# Refining a helical minibinder against a Rhodobacterales protein

The target, a twin-arginine translocation signal domain-containing protein from Rhodobacterales: MTEKRACATTPAMSRRNFLSALPASGVALALPAAAMSDQPDPVVPVYREWLDARRTWRELADLPGNGNWQDPRSLAAEAREEVAQEAMLALKPTSLEGVGALAALAWFYVSPASNDEADHAEAHDCRAIMAIWCACTGKDGYPET

The starting binder, 70 residues long: MPIEVITKIIFAFLRELQQQKEKIIVLKRIMEKNGATEEQEEQYEELVEEFEETKEEYKEFKEEAKEELQ

In silico complex, binder last:
């Protein structure tokens, strides 16, 4: 006959409710506007610069005569990458997105040292980093580096 | 050997492994896109061999450092 369990599903992650739950209500009494929790995470723009530098380096590999990666533009992209890495390590994340960015950096250092692609699925350090990345970003798959 | 020196050597290995892996990935993409030359195939094989050797050196270094710290 009729079985009704559809009402048991809770809308735990309503996008409208999530967005309307602004942190502004918690900030009213304490401090100057610079202390508001709405400030962008300082790690996130550095992570985006890091990704841009790495993308640029990959694209420059297609330049004629750059088979040894010695084109000055390739060397400049490497320098941008190194600066961004140091900056990310020096900053404190203030959001899940910022923590996710640091997980991607950890993945970058850890995953090449694994034996092979199968080890990513079985290596405990790789699995832990990927779990943090997925939890922080909601994305499936490997951290974006 | 002081821990600070061990740490610096570990990060040097990790940076080298990352760069080697990235070069392998990029070169493979170029070879698949444009058709591989004999020179590119030799370069690819050399990069892969260097990467595997560096991984083995890193494993050996970690084992030696672990024994020294005990």

The site on the target has two nonpolar patches. Trp57, Ala61 and the loop residue Trp69 form one, and Phe108, Tyr109, Pro112 and Ala113 form the other. The target also presents positive charges at Arg54 and Arg58, and negative charges at Asp62, Glu78, Glu81 and Glu82.

The binder's first helix reaches both patches and supplies the salt bridges, while its second helix adds packing and a hydrogen bond to the target's backbone. All structures here are predictions, and designs are ranked by a computational score, not by experiment. Each trial edits the best design so far and is compared with it. In the trials and closing advice, residues belong to the binder unless identified as the target's.

## 1. Positions 14, 23 and 32

Changing Leu14 and Lys23 to arginine and Glu32 to aspartate, all in the first helix, lowered the rank. Leu14 had packed against target Tyr109 and Lys23 against target Trp57 and Trp69, while Glu32 had no regular partner. The variant could not be placed confidently, so its contacts are unknown. Putting a charge where leucine met an aromatic ring is one plausible cost.

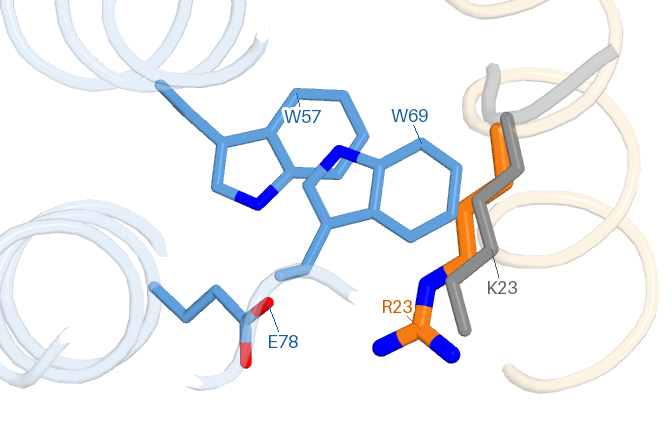
Lys23 to arginine near target Trp57, Trp69 and Glu78; in all close-ups, old side chains are gray, new ones orange and target residues blue. Only one of the repeated predictions is pictured each time, with dashes for its possible hydrogen bonds; the description keeps to bonds found in a majority of the models.

## 2. Positions 23 and 55

Replacing Lys23 with phenylalanine and Lys55 with isoleucine gave a far lower rank. Lys23 had rested on the two target tryptophans, whereas Lys55, in the second helix, only grazed target Pro112, Ala113 and Asn115. Phenylalanine would seem a natural partner for tryptophan, but no reliable arrangement emerged, and the contacts do not explain the drop.

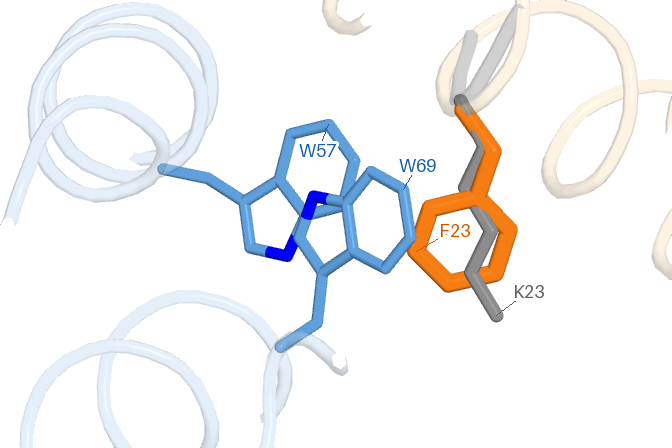
Lys23 to phenylalanine near target Trp57 and Trp69, with the variant laid onto the earlier pose.

## 3. Positions 18, 55 and 59

The design ranked worse with Gln18 changed to leucine, Lys55 to phenylalanine and Lys59 to histidine. Gln18 had packed on target Phe108 and Pro112, and both lysines lay at the fringe near target Asn115. Leucine keeps roughly glutamine's size but cannot hydrogen-bond through its side chain. That may matter here, although three edits and an uncertain pose leave the cause open.

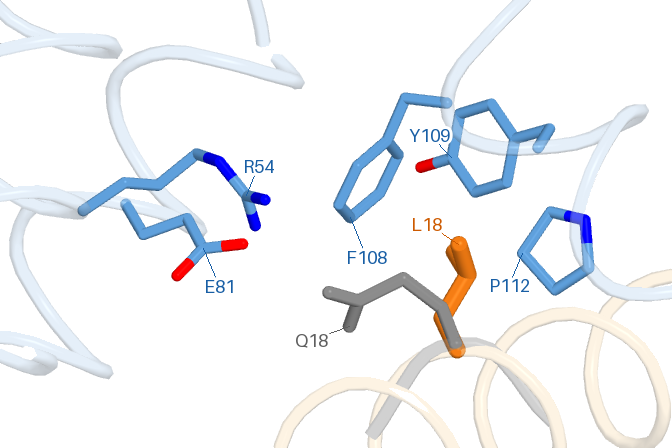
Gln18 to leucine, superimposed on the earlier pose, with target Arg54, Glu81, Phe108, Tyr109 and Pro112.

## 4. Positions 23, 29 and 47

Substituting valine for Lys23, glutamate for Arg29 and asparagine for Leu47 lowered the rank. Lys23 and Leu47 had approached target Trp69 from different helices, and Arg29 had formed a salt bridge with target Asp62. The new complex was too uncertain to read. A short valine and a polar asparagine would probably cover the tryptophan less well than the hydrocarbon they replaced.

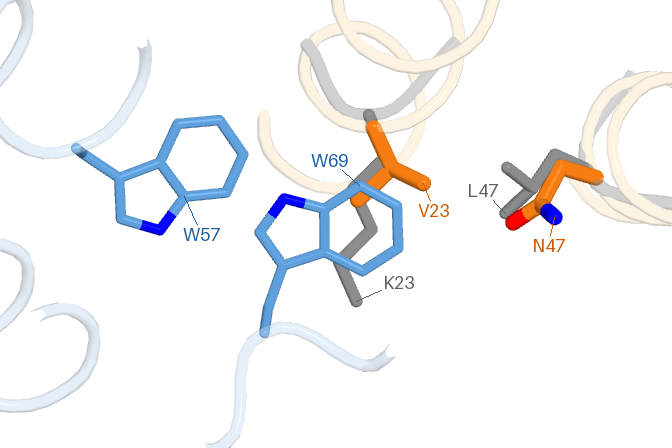
Lys23 to valine and Leu47 to asparagine, laid onto the earlier pose, with target Trp57 and Trp69.

## 5. Positions 22, 23 and 29

Changing Glu22 to aspartate, Lys23 to tyrosine and Arg29 to glutamate raised the rank, giving a new best. The shorter Asp22 kept the salt bridge to target Arg54, gave up contacts with target Arg58 and Trp57, and sat near the like charge of target Glu81. Position 29 lost its bridge to target Asp62.

Tyr23, however, packed on both target tryptophans, offering a broad ring in place of a flexible chain. Val26 gained packing on target Trp57 and Ala61, as did Leu27 on target Trp69. Fuller coverage of this patch may have outweighed the lost salt bridges, though no single edit can be credited.

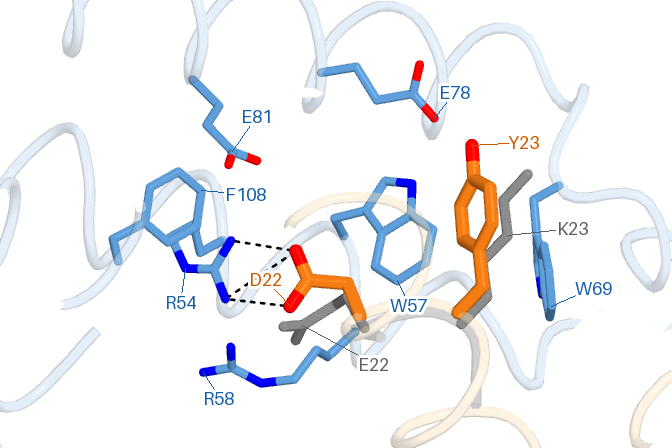
Glu22 to aspartate and Lys23 to tyrosine, with target Arg54, Trp57, Arg58, Trp69, Glu78, Glu81 and Phe108.

## 6. Position 51

Replacing Phe51 with serine left the rank about level, and the running best was kept. The phenylalanine had reached from the second helix to target Pro112, whereas the small serine found no lasting partner. The binder moved, and Lys21 gained a hydrogen bond to target Ser111, which may have compensated for the missing ring.

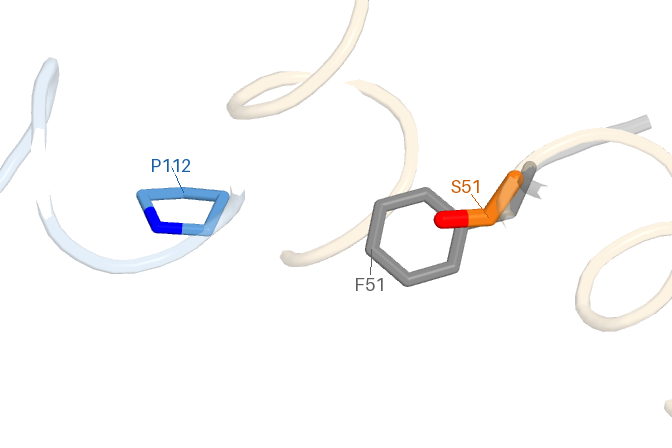
Phe51 to serine, with target Pro112.

## 7. Positions 17 and 26

Changing Leu17 to phenylalanine and Val26 to tyrosine lowered the rank sharply. Leu17 had packed on target Ala113, and Val26 had nestled among target Trp57, Arg58, Ala61 and Trp69. The variant had no dependable pose. Crowding is a reasonable inference, since a space that fits valine may not admit a tyrosine ring, but the larger residue at 17 could also contribute.

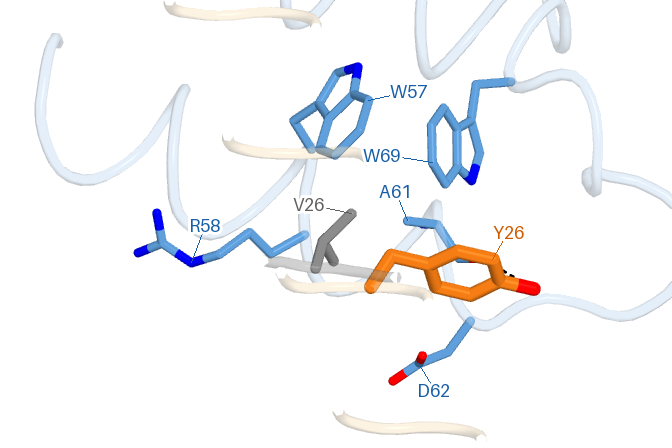
Val26 to tyrosine, with target Trp57, Arg58, Ala61, Asp62 and Trp69.

## 8. Positions 17, 30 and 43

A variant with tyrosine for Leu17, arginine for Ile30 and asparagine for Gln43 ranked far worse. All three originals had partners: Leu17 met target Ala113, Ile30 packed on target Ala61 and Asp62, and Gln43 hydrogen-bonded to the backbone of target Gly67. The new contacts could not be established. The two larger side chains may fit poorly, and asparagine, one carbon shorter than glutamine, may fall short of the loop.

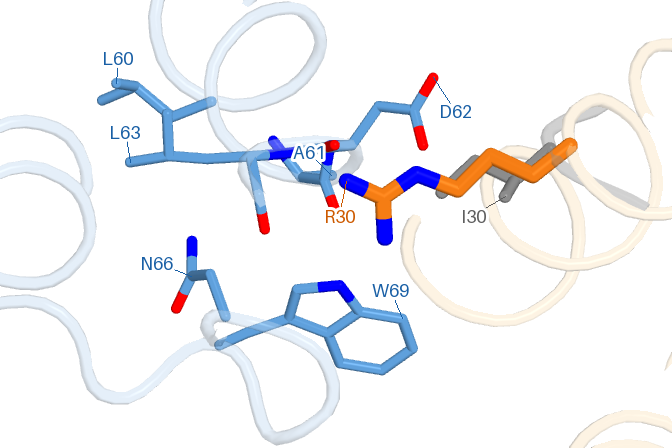
Ile30 to arginine, laid onto the earlier pose, with target Leu60, Ala61, Asp62, Leu63, Asn66 and Trp69.

## 9. Positions 11 and 17

Changing Phe11 to alanine and Leu17 to lysine lowered the rank. Position 11 had no consistent contact before or after, while Lys17 abandoned leucine's packing on target Ala113. In the altered pose, Gln18 hydrogen-bonded to target Gln85, and Lys21 to the backbone of target Phe108 and Ser111. Meanwhile Val26 left target Ala61 and Trp69, and Tyr58 left target Ala113. The added hydrogen bonds apparently did not repay the lost packing.

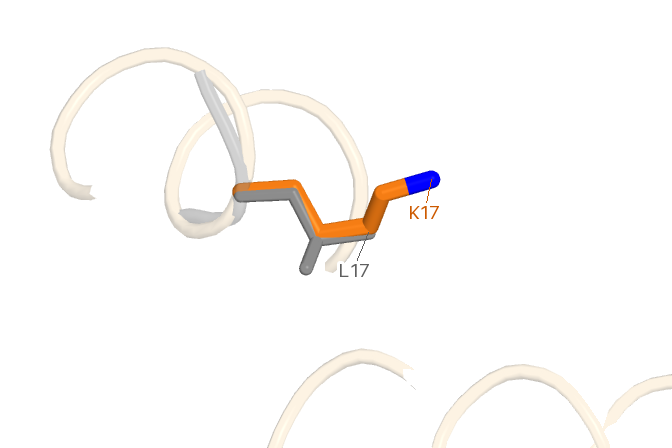
Leu17 to lysine, with the old binder laid onto the new pose and no target residue near enough to draw.

## 10. Positions 18, 26 and 30

The rank fell when Gln18 became arginine, Val26 alanine and Ile30 serine. Arg18 kept the packing on target Phe108, hydrogen-bonded to its backbone and reached target Pro112, though it approached the positive target Arg54. Ala26 still touched both target tryptophans but no longer target Arg58 or Ala61. Ser30 traded isoleucine's packing for a hydrogen bond to target Asp62. Shrinking two side chains a helical turn apart probably left this patch underfilled.

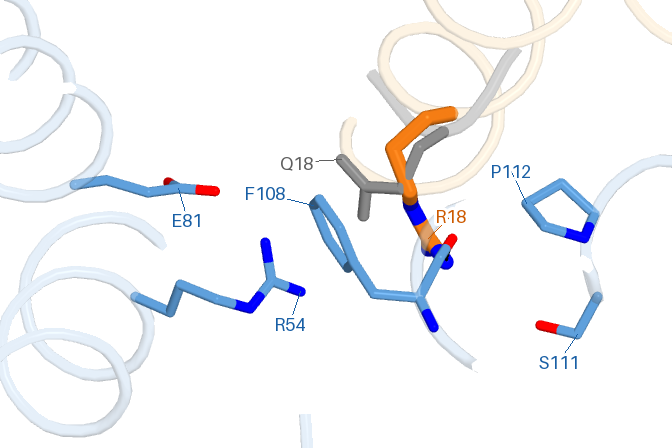
Gln18 to arginine, with target Arg54, Glu81, Phe108, Ser111 and Pro112.

## 11. Position 51

Replacing Phe51 with isoleucine lowered the rank. The contact with target Pro112 disappeared, and Ile51 merely brushed target Ala113. As the binder resettled, Lys21 gained contacts with target Ser111 and Ala113, but Leu17 lost target Ala113, and Val26 lost target Ala61 and Trp69. Serine also removed the ring and cost little, so these losses elsewhere seem the likelier explanation.

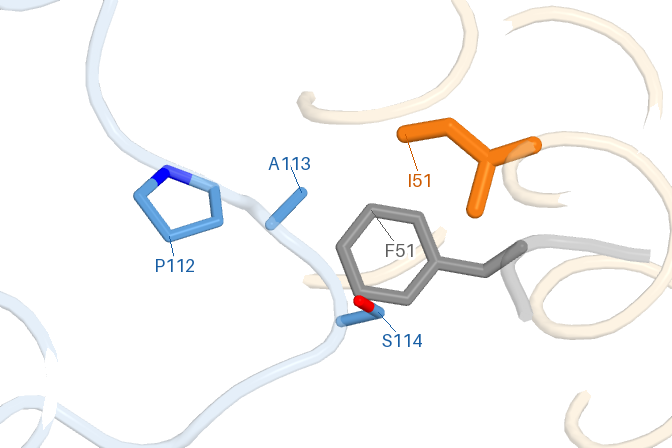
Phe51 to isoleucine, with target Pro112, Ala113 and Ser114.

## 12. Positions 17, 26 and 51

Changing Leu17 and Phe51 to tyrosine and Val26 to isoleucine gave a much lower rank. Tyr17 left target Ala113 and only skimmed target Tyr109, while Tyr51 moved from target Pro112 to Ala113, which the binder's Tyr58 no longer touched. Ile26 retained only target Trp57 and Arg58. Gln18 and Lys21 gained the same hydrogen bonds as in trial 9, suggesting a similarly displaced binder with poorer packing.

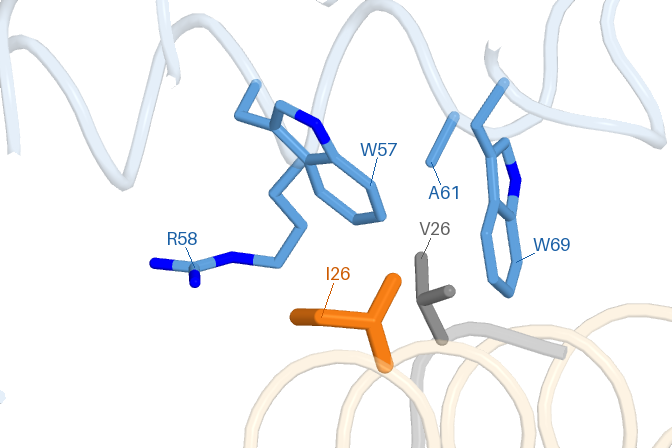
Val26 to isoleucine, with target Trp57, Arg58, Ala61 and Trp69.

## 13. Positions 18, 26 and 33

With arginine replacing both Gln18 and Lys33, and alanine replacing Val26, the design ranked worse. Arg33 preserved the salt bridge to target Asp62, and Arg18 added packing on target Pro112. Ala26 again fell short of target Arg58 and Ala61. The binder also moved, separating Leu27 from target Trp69 and Ile30 from target Asp62. Thinner packing around position 26 is again the likely cost.

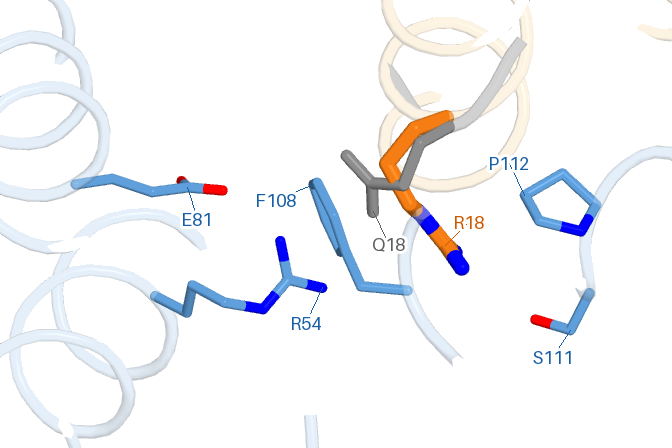
Gln18 to arginine in this variant, with target Arg54, Glu81, Phe108, Ser111 and Pro112.

## 14. Positions 15 and 26

Changing Arg15 to glutamate and Val26 to threonine gave about the same rank, leaving the best unchanged. Arg15 had lightly touched target Glu86 and Tyr109, and Glu15 grazed only the latter. In an adjusted pose, Thr26 packed on target Trp57 alone. Threonine resembles valine in size and branching, which may help, but the contacts do not explain why this loss of packing was tolerated.

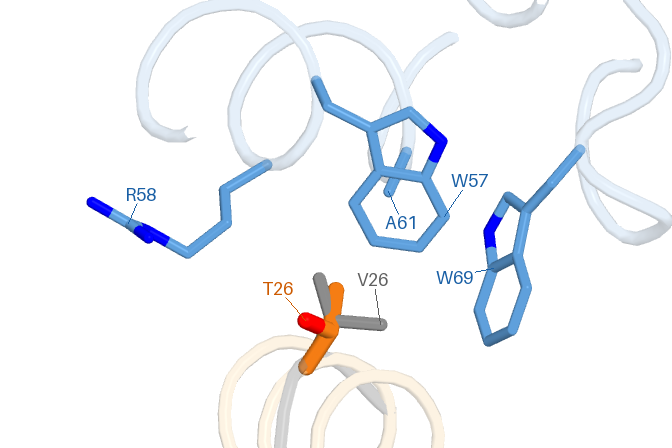
Val26 to threonine, with the old binder laid onto the new pose and target Trp57, Arg58, Ala61 and Trp69 drawn.

## 15. Position 18

Replacing Gln18 with arginine, and nothing else, produced a new best. Glutamine had packed only on target Phe108. With some movement of the binder, arginine lay against target Phe108, Tyr109 and Pro112 and hydrogen-bonded to the backbone of target Phe108. Its long chain and hydrogen-donating tip appear to outweigh any repulsion from nearby target Arg54. This result suggests that the accompanying edits, which both times included alanine at 26, pulled down trials 10 and 13.

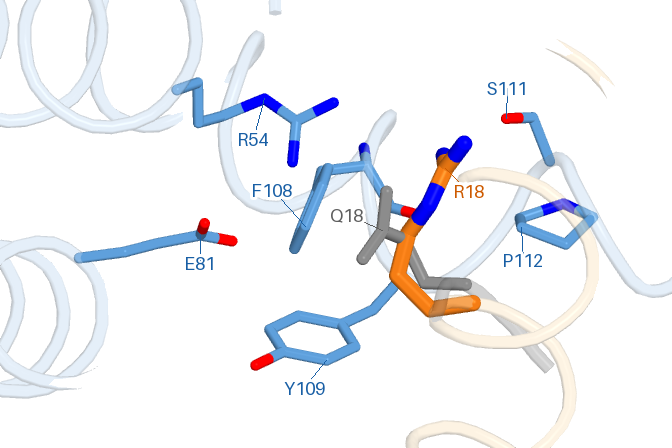
Gln18 to arginine, with target Arg54, Glu81, Phe108, Tyr109, Ser111 and Pro112.

## 16. Positions 30 and 33

Changing Ile30 to valine and Lys33 to leucine lowered the rank steeply. The binder shifted, with Val30 keeping target Ala61 but losing target Asp62. Lys33 had made slight contact with that aspartate, and Leu33 made no consistent contact. Removing both bulk and a complementary charge may loosen this end of the first helix, although the contact changes look small for so large a drop.

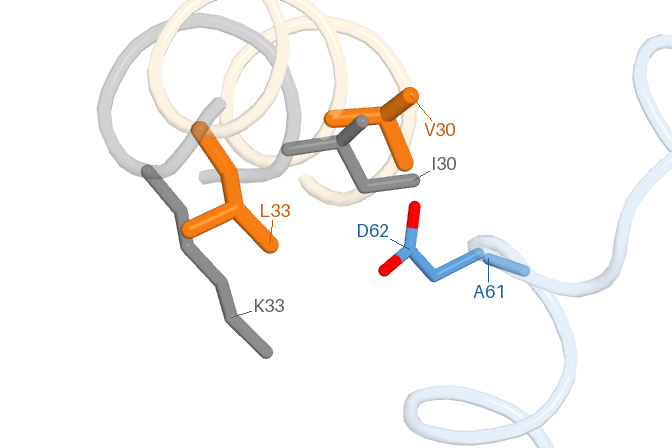
Ile30 to valine and Lys33 to leucine, with target Ala61 and Asp62.

## 17. Positions 29 and 43

A design with lysine for Glu29 and serine for Gln43 ranked far worse. Neither residue at 29 had a stable partner. Ser43 lost the hydrogen bond to the backbone of target Gly67, and in the changed pose Leu27 came away from target Trp69. Glutamine's reach may hold the binder beside this loop, but an effect of the charge reversal cannot be excluded.

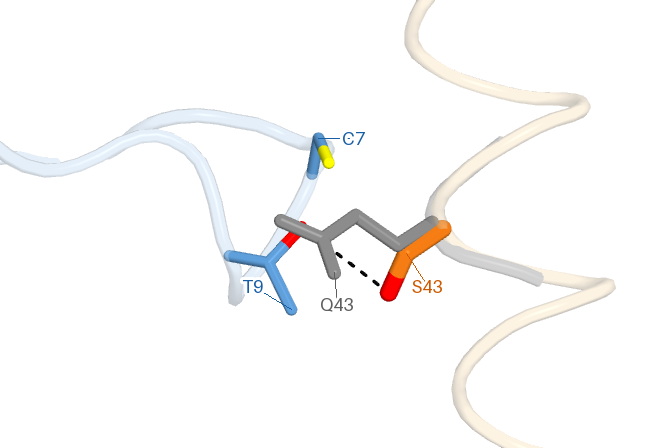
Gln43 to serine, with the old binder laid onto the new pose and target Cys7 and Thr9 drawn.

## 18. Positions 15 and 42

Changing both Arg15 and Glu42 to lysine raised the rank to a new best. Arg15 had formed a salt bridge with target Glu82 and a hydrogen bond with target Tyr109. In the new pose, Lys15 kept the bridge and packed against the tyrosine instead. Position 42, in the second helix, had no regular contact in either design. The gain could reflect lysine's fit beside the ring or the binder's less negative overall charge.

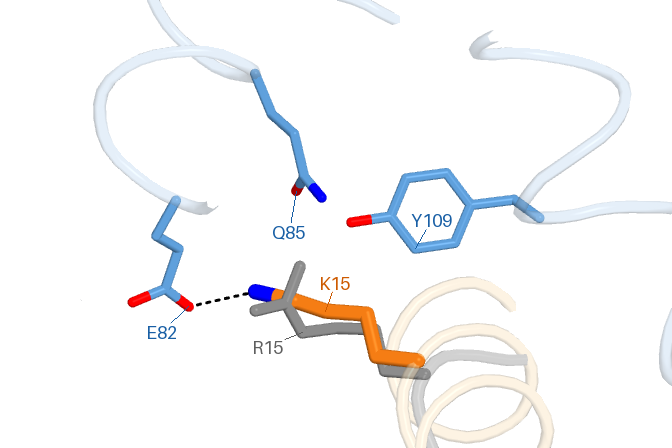
Arg15 to lysine, with target Glu82, Gln85 and Tyr109.

## The final design and what the target wants

The design from trial 18 ranked best overall, far above the start: MPIEVITKIIFAFLKELRQQKDYIIVLKEIMEKNGATEEQEKQYEELVEEFEETKEEYKEFKEEAKEELQ

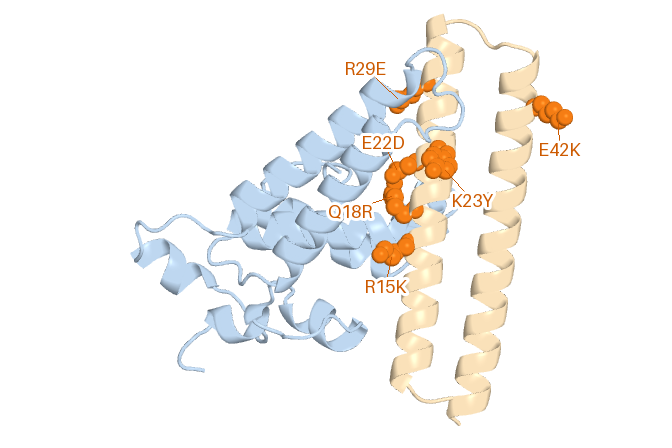
The final complex, with the target pale blue, the binder pale orange and side chains that differ from the start as orange spheres.

The predictions favor a first helix that covers both nonpolar patches. Around target Trp57, Ala61 and Trp69, that means tyrosine at 23, a compact branched residue at 26, and aliphatic side chains at 27 and 30, supported by Leu47 from the second helix. Along target Phe108 to Ala113, it means leucine at 17 and arginine at 18, the only improvement isolated by a single edit. Lys21, Phe51 and Lys55 add packing there, although serine was tolerated at 51.

Polar contacts complete the favored interface. Lys15 pairs with target Glu82, Asp22 with target Arg54, and Lys33 and Asn34 with target Asp62, while Gln43 reaches the backbone of target Gly67.

The rankings argue against isoleucine at 51. Less directly, because these edits came in combinations, they discourage aromatic residues or lysine at 17, larger or smaller residues at 26, and shorter side chains at 30 and 43. Extra hydrogen bonds generally did not rescue a design that had given up packing across both patches.